# Changing a nanobody against the glycine cleavage system H protein

The starting design was a 125-residue nanobody set against a patch of strands and loops on the lipoyl-binding domain of the glycine cleavage system H protein from Dinoroseobacter shibae. Every structure and binding change here was computed, with nothing measured at the bench.

Target: TATIGITKHAAEQLGEVVFIELQPEGETFVKGDEIGVVESVKAASDIFAPVTGEILEANAALVETPAELNEDPEGNSWLYKIK

Starting nanobody: QVQLQESGGGLVQAGGSLRLSCAASGGTDGIYAMGWFRQAPGKEREFVAASFWIIDKIYYADSVRGRFTISRDNAKNTVYLEMNSLKPEDTAVYYCAARARLKNGGGRRYTEEFWGQGTQVTVSS

In silico complex, binder last:
């Protein structure tokens, strides 16, 4: 399994995150597919699949409180767990 | 392809008001946010206001909060920017922007931004 998130640098470049959209658990994807998006008023940052696989978990708590991504982008603010 | 048409720009005296409109057409499925940016000569384009209706939230730049109001006509895929108490510093080309969530031929989603041609707003002292 693997954990997907955005880098601290990407979170800083976006500024305040206002919206996150994630694919549901169980969705399959191929390497390079867009599997989610992180939005600020300035920009959208597409999330691309690093490998072909399946979504095991999507971080629903983060979707409800998107600004937490700016506070801890590489810790508890993961986006997906995949296999 | 989404097309955006701005209108309502012009020349106004300081303290005056203008109302900008932006209508979206050409495959407007998937549009979930629309807003306004502006660019003054010699400056970078800056955010003004946006309506993210998928989450029912509206955002303003600090420099315009309390003076500008963005609103939306859901039936027409149109947003408006009511600009009150205008200052010479508000002089700029105002651009409408839209964000849409689209699907490619394989059914995968992606995000795309669309921009209007811009409308000039000039505030004289």
């Amino acid at each position: 399994t693997a954990t997907i998130g955005i880098t601290k640098h990407a979170a800083e470049q976006l500024g305040e995150v206002v919206f996150i959209e994630l694919q549901p658990e169980g969705e399959t994807f191929v390497k390079g597919d867009e599997i989610g998006v992180v939005e600020s008023v300035k920009a959208a940052s597409d999330i691309f699949a690093p490998v072909t696989g399946e979504i095991l978990e999507a971080n629903a708590a983060l979707v409800e409180t998107p600004a937490e991504l700016n506070e801890d982008p590489e810790g508890n603010s993961w986006l997906y767990k995949i296999k | 392809q989404v097309q955006l048409q701005e209108s309502g720009g012009g020349l106004v005296q300081a303290g005056g008001s203008l109302r900008l409109s932006c209508a979206a057409s050409g495959g407007t499925d998937g549009i979930y946010a629309m807003g306004w940016f502006r660019q003054a000569p010699g400056k970078e384009r800056e955010f003004v206001a946006a309506s993210f209706w998928i989450i029912d939230k509206i955002y303003y730049a600090d420099s315009v909060r309390g003076r500008f109001t963005i609103s939306r006509d859901n039936a027409k895929n149109t947003v408006y920017l009511e600009m009150n108490s205008l200052k010479p510093e508000d002089t700029a080309v105002y651009y409408c922007a839209a964000r849409a969530r689209l699907k490619n031929g394989g059914g995968r989603r992606y995000t795309e931004e669309f921009w209007g041609q811009g409308t000039q707003v000039t505030v004289s002292s």

Numbering is sequential along each chain, not an antibody scheme.

The nanobody's Phe47 (framework) and Phe52, Ile54, Ile55 and Tyr59 (CDR2) covered a hydrophobic patch formed by target Val18, Phe19 and Val41. In CDR3, Arg99, Arg101, Arg108 and Arg109 made salt bridges to an acidic region comprising target Glu21, Asp33 and Glu39, while Thr111 rested on target Ala44. From CDR1, Tyr32 hydrogen bonded to target Glu39.

## I54F and R109N

Predicted affinity decreased with I54F and R109N, so the starting design stayed. Ile54 had touched target Phe19, and Arg109 had paired with target Glu21. The variant could not be placed reliably. Either the bulkier ring or the missing positive charge could have been responsible.

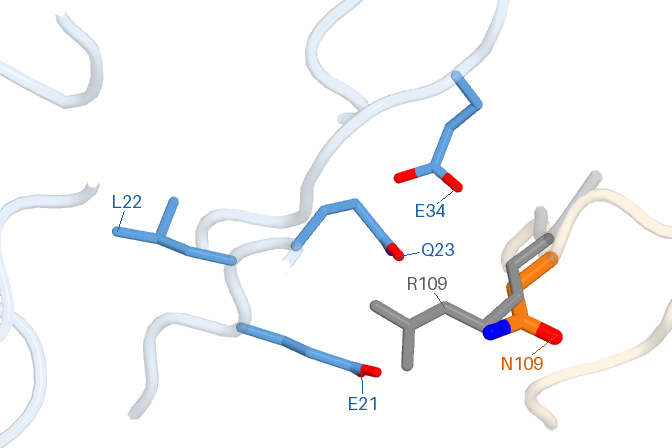
R109N near target Glu21 and Glu34, with the old side chain gray, the new one orange and target residues blue. In every panel, a dashed line is a polar contact in that particular model; the description keeps to bonds found in a majority of the models.

## Y32A, I55N and G106E

Together, Y32A, I55N and G106E gave a predicted gain, and all three were carried forward. Ala32 gave up the tyrosine's hydrogen bond to target Glu39, Asn55 still lay against target Phe19, and position 106 had no lasting contact before or after. Elsewhere, Phe52 gained contact with target Glu39, and Arg99 with target Ala44.

Removing the tyrosine may have let the other loops settle around Glu39, but no single change can be credited. In this design, Thr111 also hydrogen bonded to target Asp46, and Arg109 lay against target Glu34.

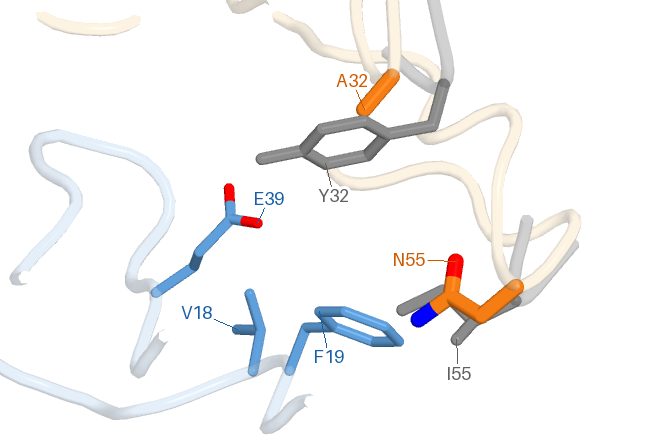
I55N and Y32A with target Val18, Phe19 and Glu39.

## T111I

T111I was expected to hurt relative to the best design so far, and was dropped. Thr111 had touched target Ala44 and hydrogen bonded to target Asp46 through both side chain and backbone. Isoleucine contacted target Val37 and Ala44 but made neither bond. Phe52 also lost target Glu39, and Asn55 traded its contact with target Phe19 for a hydrogen bond to the backbone of target Val18. Extra hydrophobic contact apparently did not make up for losing a hydroxyl beside a carboxylate.

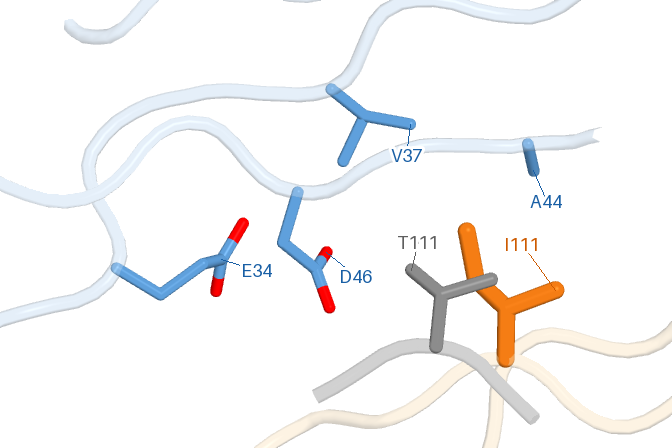
T111I among target Val37, Ala44 and Asp46.

## R109K and T111Y

Combining R109K with T111Y produced a large predicted loss. Arg109 had hydrogen bonded to the backbone of target Glu34, and Thr111 to target Asp46. No dependable arrangement emerged for the variant. Lysine keeps the charge but has different hydrogen bonding geometry, and tyrosine probably puts its hydroxyl too far out to stand in for threonine.

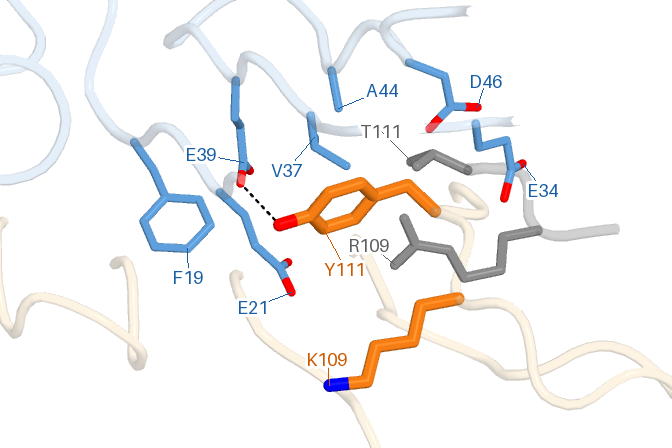
T111Y and R109K near target Glu34, Ala44 and Asp46.

## F52Y

F52Y alone made the nanobody much less likely to bind, by the model. Phe52 had sat against target Val18 and Glu39, and with tyrosine the complex became uncertain. Since the only addition was a hydroxyl at the ring's tip, the site may lack the room or a suitably placed partner for it.

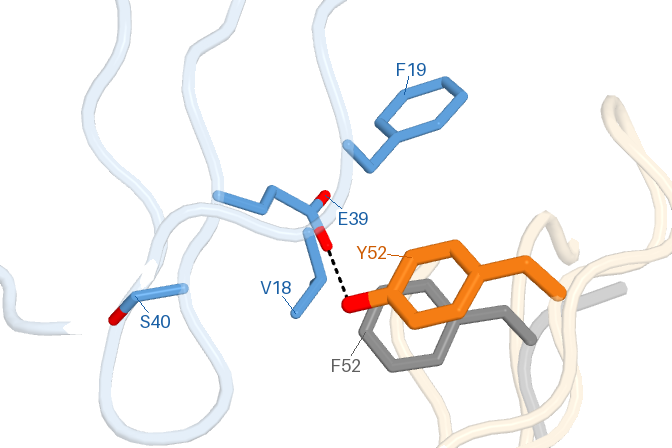
F52Y beside target Val18, Phe19, Glu39 and Ser40.

## Y59H and R99Y

Predicted affinity fell sharply with Y59H and R99Y. Tyr59 had covered target Val18 and Val41. Arg99 had formed a salt bridge with target Glu39, hydrogen bonded to the backbone of target Ser40 and Val41, and lain along target Ala43 and Ala44. The new contacts could not be trusted, but tyrosine cannot supply arginine's combination of charge and several hydrogen bond donors, and histidine offers less hydrophobic surface at 59.

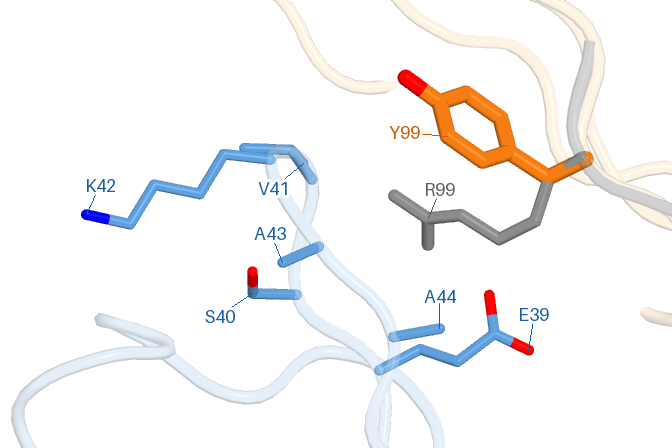
R99Y, laid onto the earlier design's pose, beside target Glu39 through Ala44.

## R101E and Y110F

The pair R101E and Y110F was expected to hurt. Arg101 had bridged target Glu21 and Glu39 and touched target Val37, whereas Tyr110 only grazed target Asp46. Placing a carboxylate between two others is the likelier cause, although the changes were not separated and the variant had no clear binding position.

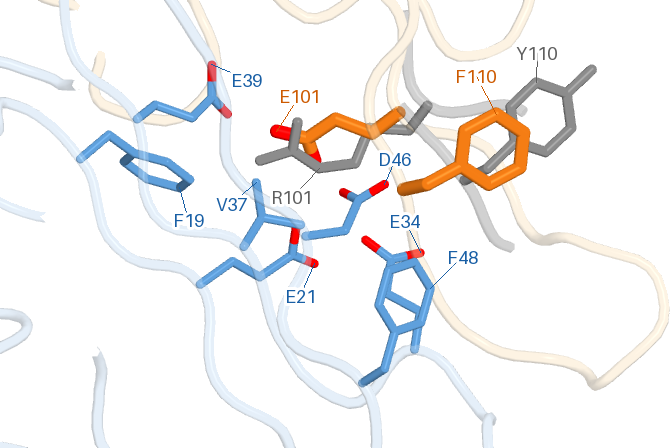
R101E and Y110F, overlaid on the earlier design's pose, with target Glu21, Glu39 and Asp46.

## Y59I and R99H

A large predicted loss followed Y59I and R99H. The model found no convincing fit to replace Tyr59's packing on the target valines or Arg99's hold on target Glu39 and the adjoining loop. Histidine is shorter than arginine and mostly neutral, so it probably could not do the same job. Losing the ring at 59 may have added to the cost.

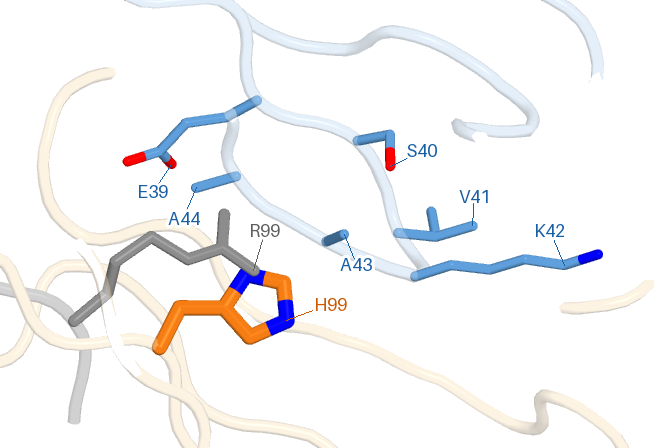
R99H next to target Glu39 through Ala44.

## R108H, R109Q and T111V

With R108H, R109Q and T111V, predicted affinity decreased. Arg108 had only brushed target Lys31, Gly32 and Asp33, while Arg109 and Thr111 had hydrogen bonded to target Glu34 and Asp46, respectively. The variant's placement was unresolved. Less positive charge facing an acidic surface could explain the result, as could valine, which has threonine's shape without its hydroxyl.

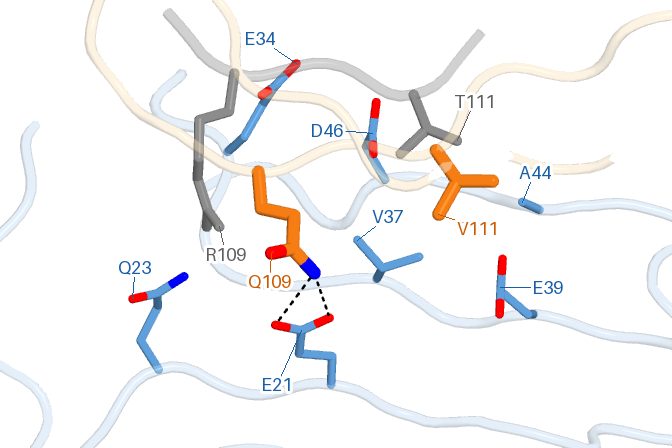
T111V and R109Q with target Glu21, Glu34 and Asp46.

## Y59W and R99E

Y59W with R99E was expected to hurt badly. Glutamate put a negative charge where Arg99 had paired with target Glu39, and its side chain cannot donate the hydrogen bonds to the target backbone. Tryptophan may also have crowded target Val18 and Val41, where Tyr59 had fitted. There was no reliable structure to check either idea.

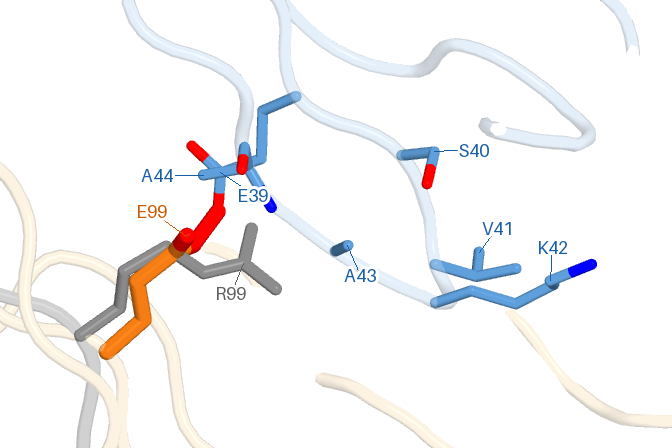
R99E facing target Glu39, Ser40 and Val41.

## F52Y and R109F

By the model, the variant carrying F52Y and R109F was far less likely to bind. Phe52 had contacted target Val18 and Glu39, Arg109 had held target Glu34, and neither replacement could be located with confidence. F52Y had already caused a large predicted loss alone, so this says little about phenylalanine at 109.

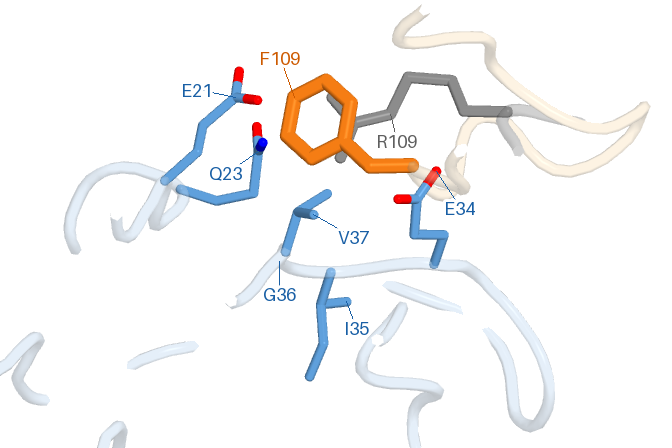
R109F, placed on the earlier design's pose, near target Glu21, Glu34 and Val37.

## R99A and Y110K

R99A and Y110K brought a steep drop in predicted affinity. Tyr110 had hardly reached target Asp46, but alanine removed the group through which Arg99 bonded to target Glu39, Ser40 and Val41. No well-defined complex remained. Tyrosine, histidine, glutamate and alanine at 99 had each accompanied a large predicted loss, which suggests the arginine was an anchor, though it was never changed alone.

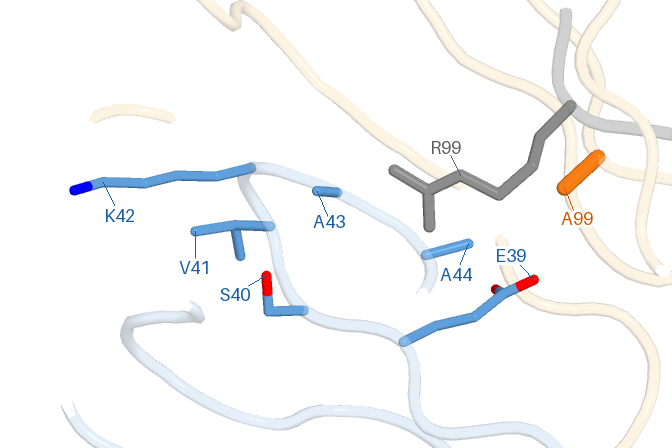
R99A alongside target Glu39 through Ala44.

## E113M

The change E113M led to a predicted loss. Glu113, in CDR3, had made glancing contact with target Lys42, Ala43 and Ala44, and methionine only skimmed Lys42. Such faint contacts do not explain the result well, although a longer-range attraction to the lysine may have been lost.

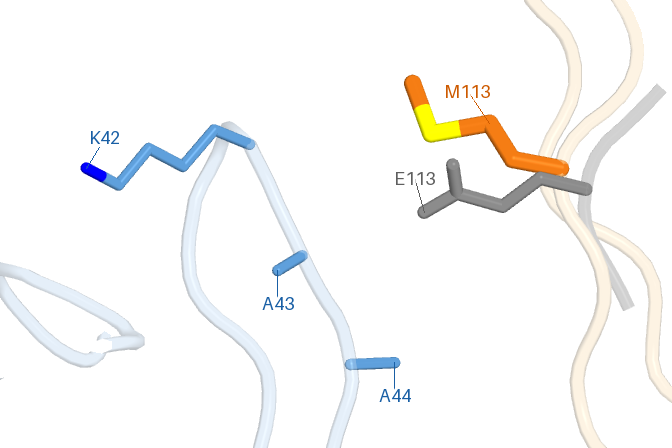
E113M near target Lys42, Ala43 and Ala44.

## F52H

Predicted affinity increased with F52H, which joined the best design so far. Phenylalanine had rested on target Val18 and Glu39. Histidine instead contacted target Phe19 and hydrogen bonded to Glu39, and Arg99 added packing against that glutamate.

Both histidine and tyrosine add polarity here, yet their outcomes were opposite. Geometry is the probable difference: histidine carries its donor within a compact ring, whereas tyrosine extends it beyond the reach of the original side chain.

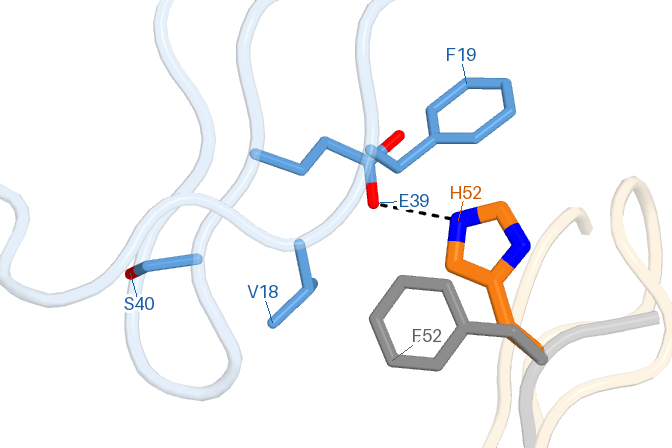
F52H with target Val18, Phe19, Glu39 and Ser40.

## I54L and K103Y

I54L plus K103Y was expected to help, and both were kept. Leu54 lay on target Phe19 as isoleucine had, and position 103 in CDR3 made no consistent contact as either residue. Elsewhere, His52 added packing against target Glu39, and Arg109 gained a salt bridge to target Glu21. A better fit on Phe19 or an indirect shift in CDR3 could each account for this.

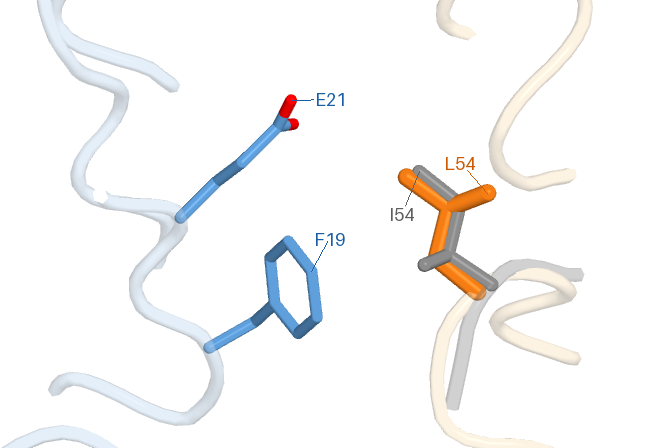
I54L beside target Phe19 and Glu21.

## R109F and E113F

R109F and E113F together caused a large predicted loss and were discarded. Arg109 had by then formed salt bridges with target Glu21 and Glu34, while Glu113 sat at the edge of target Lys42, Ala43 and Ala44. The variant had no credible docked position. Phenylalanine cannot pair with those charges, and both replacements may have contributed.

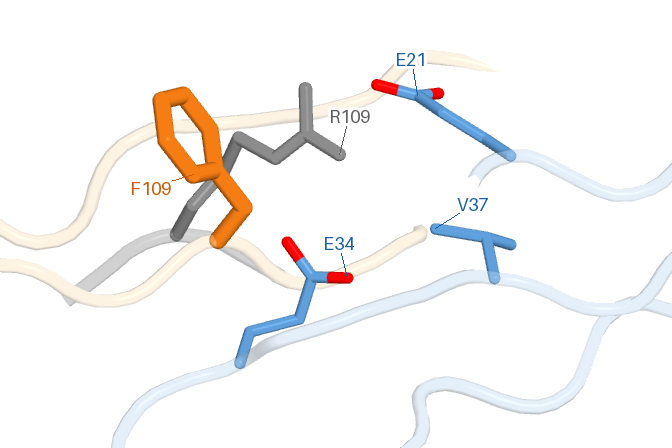
R109F, superimposed on the earlier design's pose, with target Glu21, Glu34 and Val37.

## The final design and what the target wants

The best design overall carried Y32A, F52H, I54L, I55N, K103Y and G106E. It showed a large predicted gain over the start, with moderate confidence in the modelled interface.

Final nanobody: QVQLQESGGGLVQAGGSLRLSCAASGGTDGIAAMGWFRQAPGKEREFVAASHWLNDKIYYADSVRGRFTISRDNAKNTVYLEMNSLKPEDTAVYYCAARARLYNGEGRRYTEEFWGQGTQVTVSS

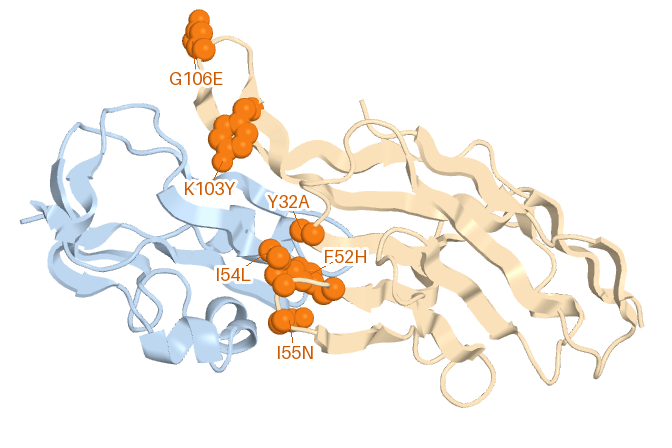
The final complex, with the target pale blue, the nanobody pale orange and side chains that differ from the start as orange spheres.

The predictions favor arginines in CDR3 facing the target's acidic side chains: Arg99 on target Glu39 and the neighboring backbone, Arg101 between target Glu21 and Glu39, and Arg109 between target Glu21 and Glu34. The support for these came from combined changes. Single changes favored threonine at 111, bonded to target Asp46, and compact histidine at 52, bonded to target Glu39.

Beside this polar network, the favored design kept the hydrophobic patch covered, with His52, Leu54 and Asn55 on target Phe19, Tyr59 on target Val18 and Val41, and Phe47 also on Val41. The predictions argue against removing or reversing the three arginines' charges, putting tyrosine at 52, or replacing Thr111 or Glu113 with hydrophobic side chains.